# Substitutions in a minibinder against an acyl-CoA thioester hydrolase

The target, an acyl-CoA thioester hydrolase from Gammaproteobacteria: MHPTTSPIKKPFTLLLRVRYGECDAQQVVFNARYADYIDIAMTEYFRAAVGGFQELLDKGLDSQVVSLYIDWHSSAKFDDVLAITVSSTKVGNTSYGFEIVITDFKTQKLIAKSTTTYVMVDTQNYQKTSVPDWLREKLSSSPEIALINQAGVGV

The starting minibinder, 87 residues long: MRRLIAERLSENEYRAHDEETDRYYVAFIHRNDLGLTAHIFYEDDDGELYLVAPLLVDDADPDEYEVEMFDFELDEWVPAVLIIREN

The predicted pose of the binder on its target:
């Protein structure tokens, strides 16, 4: 019997170039900026996977971040290209989680890894509500577009 | 074909030693009802991690996965089998 019956795919990936304003005097990215990179990657993931955060708002729903954990393994510097993968790891009744891995695109060196958890809320009362079936389905499968290049590099 | 036997160290972290090449790997693996995600890293002598295989499997019933893995000494992608062991 072969090792797997399911096709193996690559996770959704965003390529971003580090800008000067994100760095300290030694051209090293400030640790807090990684939360911004993660937010950008999540925005593009939702665009690719579900049509964007506006799709939720149009249906009276909102996605709220309830936790973000970041482990920094090495530094990024000005003009580096970050490869940021996003993978859906859990879809619960009202919450859903993601793993984010940030590597240097050129060297593949691990820069940071992160987990983040969102909850679904109803925009009328801002209380937790169930993840709708259509969203659960989208988060449970891979986006058709798996690479977004915002770094201006050839791929 | 290379075989990476990944043994669990903690909730989502696995370690492997390929005795044929004397190389060490760290894998971050999430297995749930959605499937399996894994990021496999080569660990160099200084403990730095380099991504050699990201993967996503929508239906992760088996413990063995054929993957393409980057080999930095050969500068090429090579076939490998990831074998996941749970404690």
């Amino acid at each position: 019997m072969h090792p797997t019956t399911s096709p193996i795919k690559k996770p959704f990936t965003l390529l971003l170039r580090v800008r000067y304003g994100e760095c300290d005097a030694q051209q090293v990215v400030f640790n807090a900026r990684y939360a911004d990179y993660i937010d950008i990657a999540m925005t593009e993931y939702f665009r690719a996977a579900v049509g964007g955060f506006q799709e939720l708002l149009d249906k009276g729903l909102d996605s709220q971040v309830v936790s973000l954990y970041i482990d920094w393994h090495s530094s990024a510097k000005f003009d580096d290209v970050l490869a940021i993968t996003v993978s859906s790891t859990k879809v619960g009744n009202t919450s859903y989680g993601f793993e984010i891995v940030i590597t240097d695109f050129k060297t593949q060196k691990l820069i940071a890894k992160s987990t983040t958890t969102y909850v679904m809320v109803d925009t009328q009362n801002y209380q937790k509500t169930s993840v709708p079936d259509w969203l659960r389905e989208k988060l449970s499968s891979s986006p058709e577009i798996a690479l977004i290049n915002q770094a201006g590099v050839g791929v | 074909m290379r075989r990476l036997i990944a043994e669990r160290l903690s909730e989502n972290e696995y370690r492997a030693h390929d005795e044929e090449t004397d190389r060490y790997y760290v894998a971050f693996i999430h297995r749930n009802d959605l499937g399996l995600t894994a990021h496999i890293f080569y660990e160099d002598d200084d403990g730095e991690l380099y991504l050699v295989a990201p993967l996503l499997v929508d239906d992760a019933d088996p413990d063995e996965y054929e993957v393409e893995m980057f080999d930095f000494e050969l500068d090429e992608w090579v076939p490998a089998v990831l074998i996941i062991r749970e404690n």

The site spans target strands carrying T85 to V91, E99, V101, T103 and K113, flanked by loops around K9 and Q108 to L110. The binder meets it mainly with strands 3 to 5 and nearby loops. All structures and binding effects here are computed; none is measured.

Each mutant is made from and compared with the template, the best design so far. Substitutions are always in the binder.

## Mutant 1: E68D

Problem: E68, on strand 6, has no steady contact with the target. Is E68D predicted to strengthen or weaken binding?

Solution: Neither; predicted binding stays about the same. D68 also makes no lasting contact, so shortening this acidic side chain probably matters little. The template is unchanged.

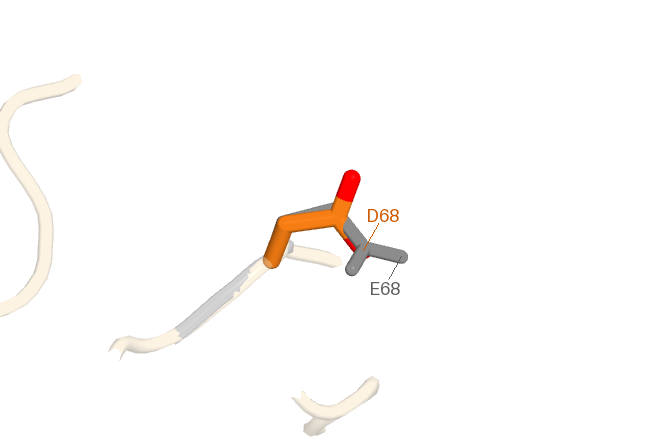
E68D, with the old side chain gray and the new one orange; target residues, blue in other close-ups, are too distant to appear. In every panel, a dashed line is a polar contact in that particular model; the text goes by what most predictions agree on, which may be fewer bonds.

## Mutant 2: P54A and M69L

Problem: P54, on strand 5, rests against target P11, while M69, on strand 6, has no steady partner. Plainly, should P54A with M69L help or harm binding?

Solution: The pair is predicted to help. A54 still meets target P11, and L69 stays off the target, so the contacts do not explain the gain. Alanine restores the backbone NH that proline lacks and may suit a strand better, but either substitution could be responsible. Both enter the template.

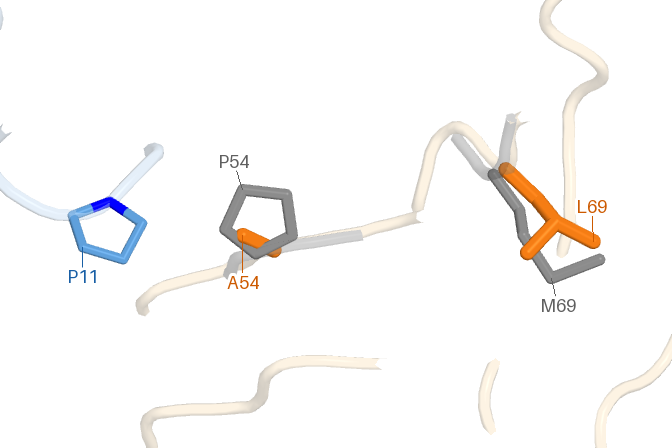
P54A and M69L, with target P11.

## Mutant 3: H39F and E48R

Problem: H39, on strand 4, hydrogen-bonds to target T85 and touches V101. Binder E48, on strand 5, forms a salt bridge with target K109. Does H39F with E48R sacrifice binding strength?

Solution: Yes, predicted strength falls sharply. The binder cannot be placed reliably, so its new contacts are unknown. Phenylalanine lacks histidine's hydrogen-bonding nitrogens, and arginine would bring positive charge toward a lysine; either could be costly. The template stands.

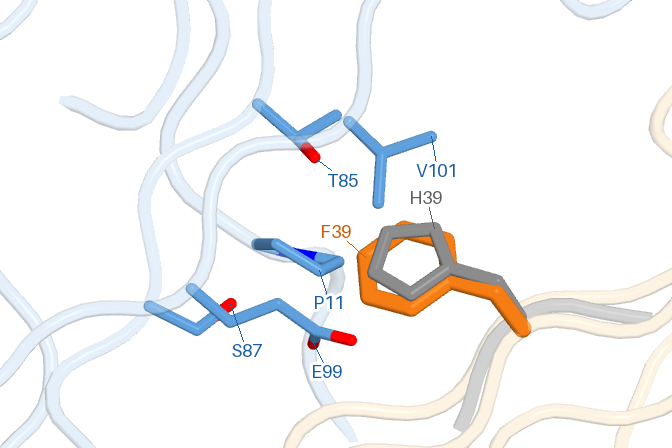
H39F laid onto the template's pose, with target T85, S87, E99 and V101.

## Mutant 4: L56Q

Problem: L56, on strand 5, lies against target K9, and their backbones share a hydrogen bond. If we make L56Q, do we lose affinity?

Solution: No, we gain predicted affinity. Q56 keeps the backbone bond and now leans on target P11. Binder D58 gains contact with target S141 and a hydrogen bond to the S142 backbone. A polar amide may suit this edge of the site better than leucine, letting the neighbouring loop settle. L56Q joins the template.

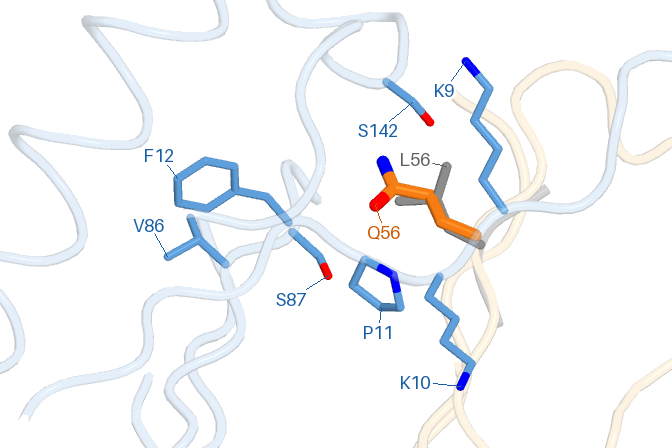
L56Q, with target K9, P11, S87 and S142.

## Mutant 5: F41Y

Problem: F41, on strand 4, makes a hydrophobic contact with target L110. Is F41Y predicted to strengthen or weaken binding?

Solution: It is predicted to weaken binding greatly. Y41 still reaches target L110, but contacts shift elsewhere. Some appear, while binder H39 loses its hydrogen bond to target T85, and binder D58 its bond to the target S142 backbone. The added hydroxyl may fit this nonpolar patch poorly and displace the binder. The template keeps F41.

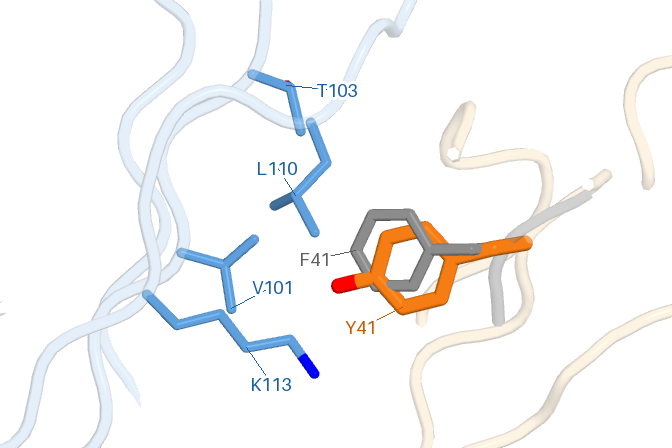
F41Y, with target V101, T103, L110 and K113.

## Mutant 6: E48Y and L49Y

Problem: E48 pairs its charge with target K109. Its strand 5 neighbour L49 touches target L110 and bonds to it backbone to backbone. Put plainly, should E48Y with L49Y help or harm binding?

Solution: The pair harms predicted binding severely, and no trustworthy bound arrangement emerges. Tyrosine cannot keep the salt bridge, and adjacent bulky rings may crowd the backbone pairing, though their effects cannot be separated. Neither is carried forward.

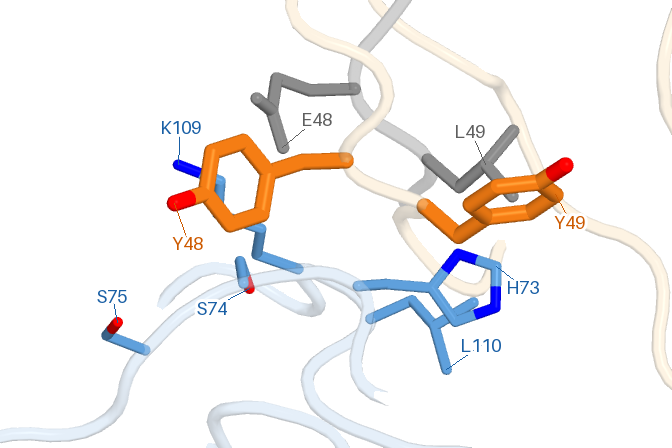
E48Y and L49Y laid onto the template's pose, with target H73, S74, K109 and L110.

## Mutant 7: L51I

Problem: L51, on strand 5, sits against target T103 and hydrogen-bonds through its backbone to target Q108. Does L51I sacrifice binding strength?

Solution: No, computed strength is roughly preserved. I51 keeps these contacts, and both it and binder F72 now nestle against target Q108. A similarly sized hydrophobic side chain seems to do the same job. The template retains L51.

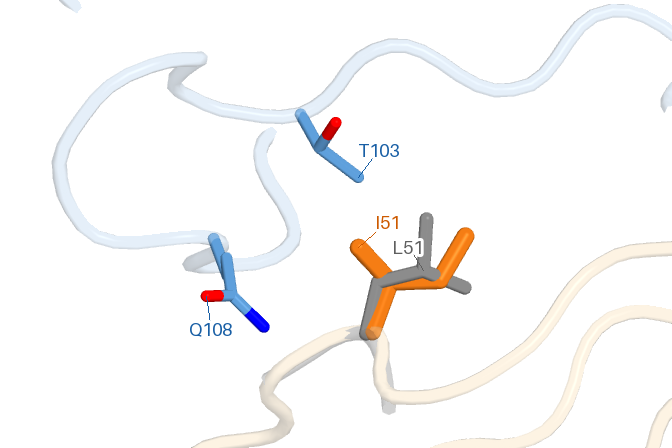
L51I, with target T103 and Q108.

## Mutant 8: F41V

Problem: The ring of F41 extends from strand 4 to target L110. If we make F41V, do we lose affinity?

Solution: Yes, predicted affinity falls steeply. V41 has no steady target contact. Binder F28 also loses target K113, and binder H30 loses target T89 and its hydrogen bond to E99. Valine is probably too short; given tyrosine's result, the position seems to need both reach and a nonpolar tip. The template is unchanged.

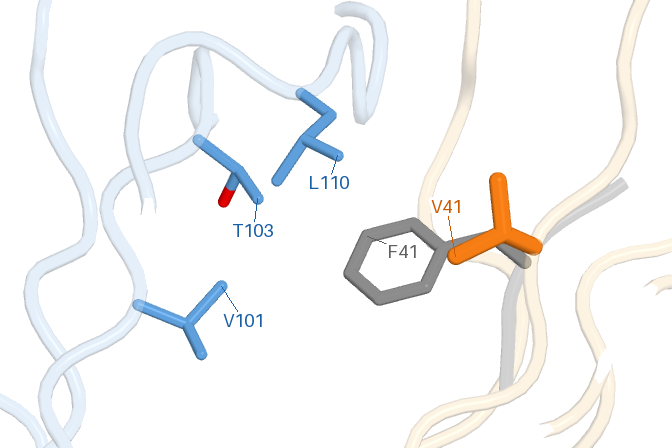
F41V, with target V101, T103 and L110.

## Mutant 9: V52Y

Problem: V52, on strand 5, only grazes target Q108. Is V52Y predicted to strengthen or weaken binding?

Solution: It is predicted to weaken it. Y52 finds no stable partner, and binder L51 loses contact with target T103. The large ring may disturb its neighbour's packing while adding none of its own. V52 stays in the template.

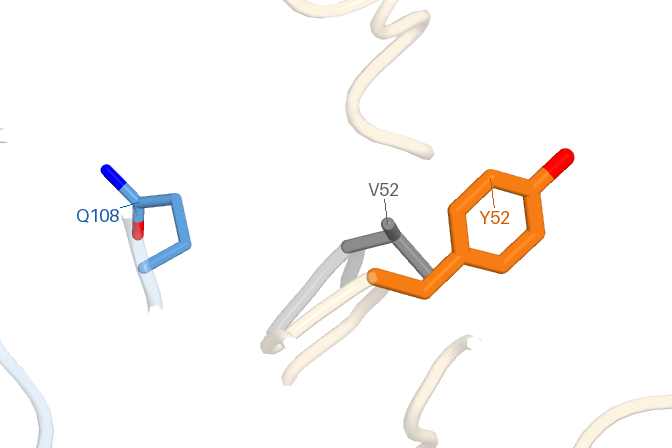
V52Y, with target Q108.

## Mutant 10: H30N and Q56S

Problem: H30, on strand 3, touches target T89 and E99 and hydrogen-bonds to the latter. Binder Q56 meets target P11 and the K9 backbone. In plain terms, should H30N with Q56S help or harm binding?

Solution: Neither, really, in the prediction. N30 keeps the bond to target E99 without histidine's packing. S56 keeps glutamine's contacts and adds a hydrogen bond to target S142. Smaller polar residues may suffice at both positions, or a gain may offset a loss. The template stands.

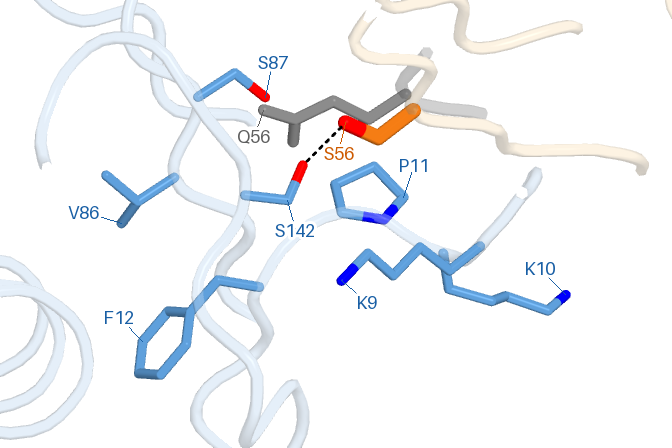
Q56S, with target K9, P11 and S142.

## Mutant 11: D59N

Problem: D59 sits in a loop without a steady target contact. Does D59N sacrifice binding strength?

Solution: Yes, modelled strength is sacrificed. N59 just brushes target S6. Among other shifts, binder T37 gains a hydrogen bond to target E99, while binder H30 leaves target T89. Removing a negative charge might reduce attraction to target K9 and K10, but the contacts offer no clear explanation. The template keeps D59.

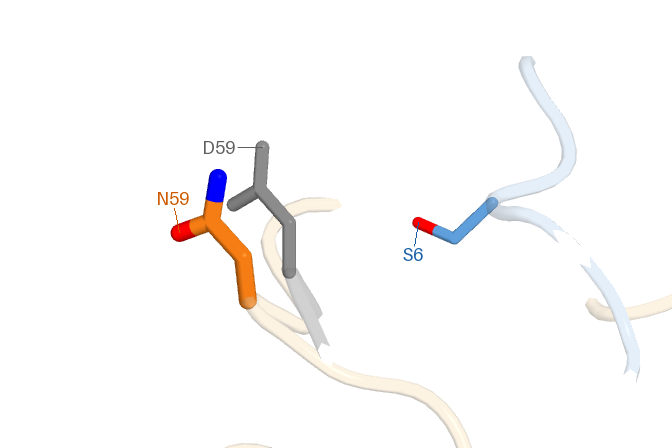
D59N, with target S6.

## Mutant 12: Y50E

Problem: Y50, on strand 5, lies across target Q108 and K109. If we make Y50E, do we lose affinity?

Solution: Yes, expected affinity drops a long way. E50 makes only glancing contact with target T107, Q108 and K109, with no salt bridge. The broad aromatic ring probably supplies packing that a charge cannot replace, even beside a lysine. Y50 remains in the template.

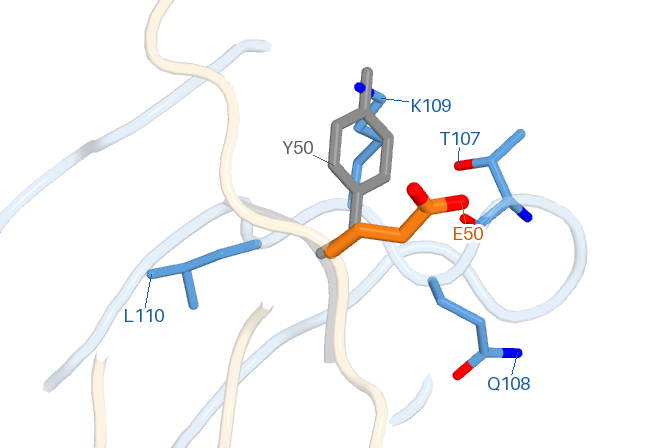
Y50E, with target T107, Q108, K109 and L110.

## Mutant 13: F28S and V57I

Problem: F28, on strand 3, contacts target K113; binder V57, on strand 5, contacts target I8. Is F28S with V57I predicted to strengthen or weaken binding?

Solution: Neither; predicted binding is about level. S28 trades target K113 for a hydrogen bond to target E99, and I57 stays against target I8. Binder F41 and F72 gain contacts with target V101 and Q108, respectively. These additions may make up for the missing ring. The template is unchanged.

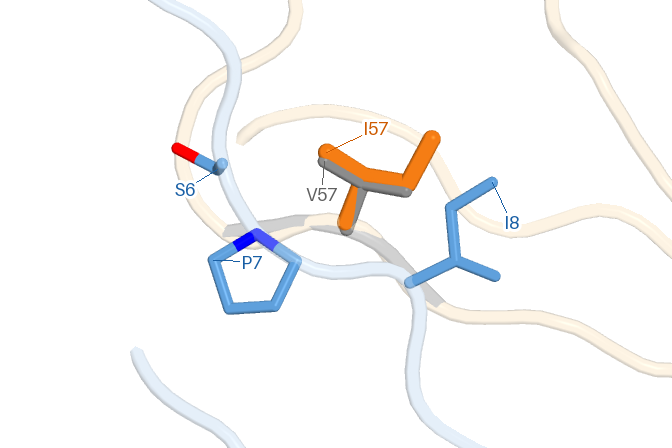
V57I, with target S6, P7 and I8.

## Mutant 14: E66W

Problem: E66, on strand 6, skims target I8. Simply put, should E66W help or harm binding?

Solution: Neither, really; computed binding hardly moves. W66 rests on target P3 and I8, binder D59 hydrogen-bonds to target T5, and binder P62 and Y65 meet target T4. This end of the target chain may be too flexible for added contacts to pay off. The template retains E66.

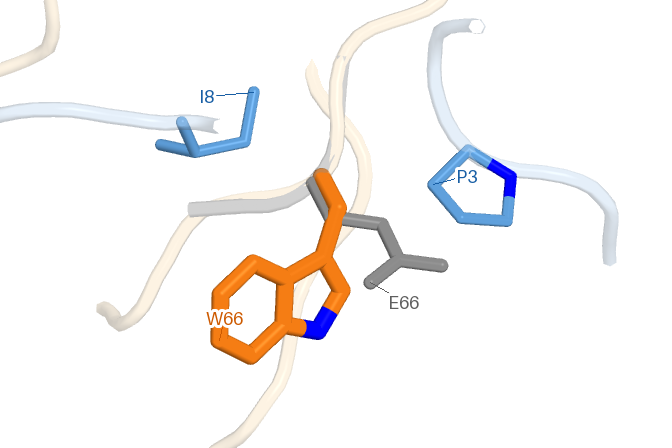
E66W, with target P3 and I8.

## Mutant 15: L34Q and L49A

Problem: L34, in a loop, tucks against target T89, K90, V91 and S140. Binder L49 lies alongside target L110. Does L34Q with L49A sacrifice binding strength?

Solution: Yes, predicted strength declines. Q34 retains only target V91, adding a hydrogen bond to its backbone. A49 keeps its contact and backbone bond with target L110. Reduced hydrophobic packing is a likely cause, though either substitution could contribute. The template keeps both leucines.

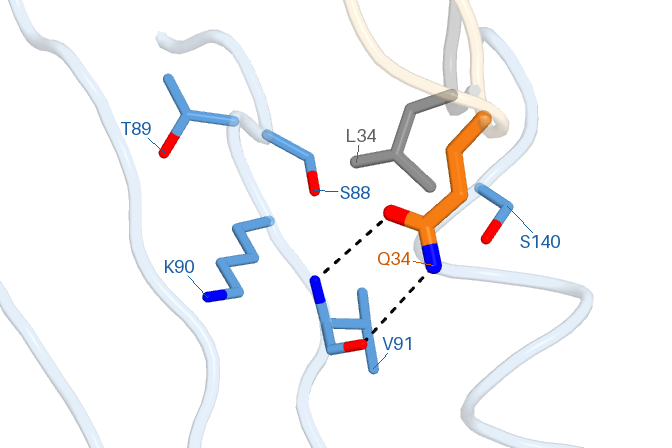
L34Q, with target T89, K90, V91 and S140.

## Mutant 16: H39I and L51T

Problem: H39 hydrogen-bonds to target T85 and touches V101, while binder L51 meets target T103 and Q108. If we make H39I and L51T, do we lose affinity?

Solution: Yes, modelled affinity falls. I39 touches target T85 and V101 without the hydrogen bond. T51 keeps its backbone bonding to target Q108 but loses T103. The missing polar bond, the smaller hydrophobic surface or both may be responsible. The template stands.

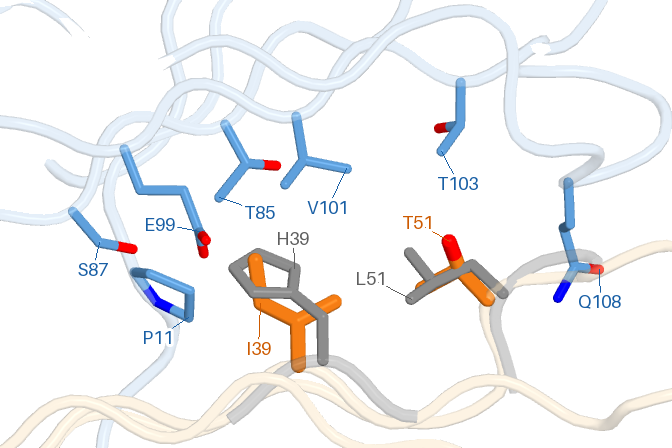
H39I and L51T, with target T85, V101, T103 and Q108.

## Mutant 17: L34M and D58L

Problem: L34 contacts target T89 to V91 and S140. Binder D58, in another loop, touches target S141 and hydrogen-bonds to S142. Is L34M with D58L predicted to strengthen or weaken binding?

Solution: The pair is predicted to weaken it. M34 keeps leucine's partners and adds target S88. L58 touches target S141 and S142 without hydrogen bonding. That loss may outweigh gains elsewhere, including a salt bridge from binder E68 to target K10, but neither substitution is tested alone. Neither enters the template.

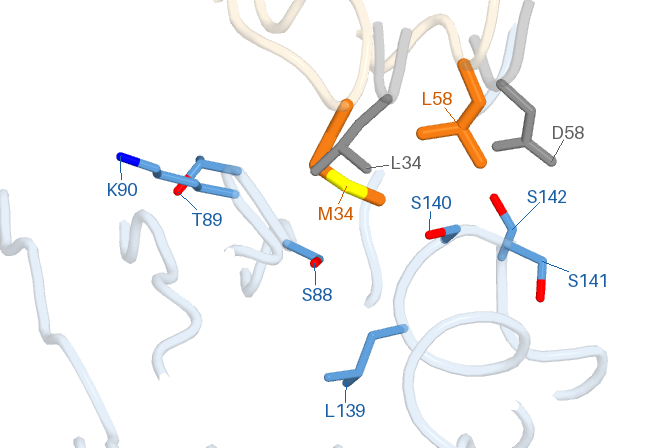
L34M and D58L, with target S88 to K90 and S140 to S142.

## What the predictions favor

The best design is mutant 4, carrying P54A, L56Q and M69L. It is predicted to bind far better than the starting design.

Its sequence: MRRLIAERLSENEYRAHDEETDRYYVAFIHRNDLGLTAHIFYEDDDGELYLVAALQVDDADPDEYEVELFDFELDEWVPAVLIIREN

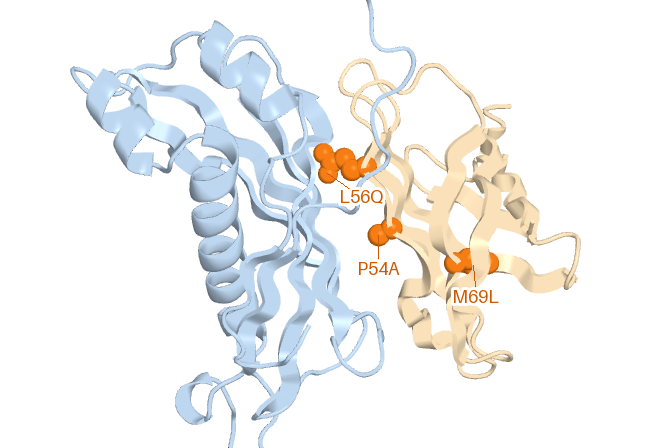
The final complex, with the target pale blue, the binder pale orange and the side chains of P54A, L56Q and M69L as orange spheres.

The predictions favor a binder whose strand 5 pairs its backbone with target L110, Q108 and K9 through positions 49, 51 and 56. Around that frame, they favor phenylalanine at 41 against target L110, an aromatic ring at 50 across target Q108 and K109, and leucine or isoleucine at 51 against target T103. Position 56 appears to prefer a polar side chain such as glutamine.

Paired substitutions suggest, less firmly, keeping a hydrophobic residue at binder position 34, leucine at 49, and A54 together with L69. They also support matched polar partners: binder H39 for target T85, binder E48 for target K109 and binder D58 for target S142.

The predictions argue against a hydroxyl-tipped ring or a short side chain at 41, glutamate at 50, a bulky ring at 52 and neutralizing D59. Extra contact with the target's N-terminus brings no clear predicted benefit, so preserving the hydrophobic fit around target L110 and the surrounding hydrogen bonds comes first.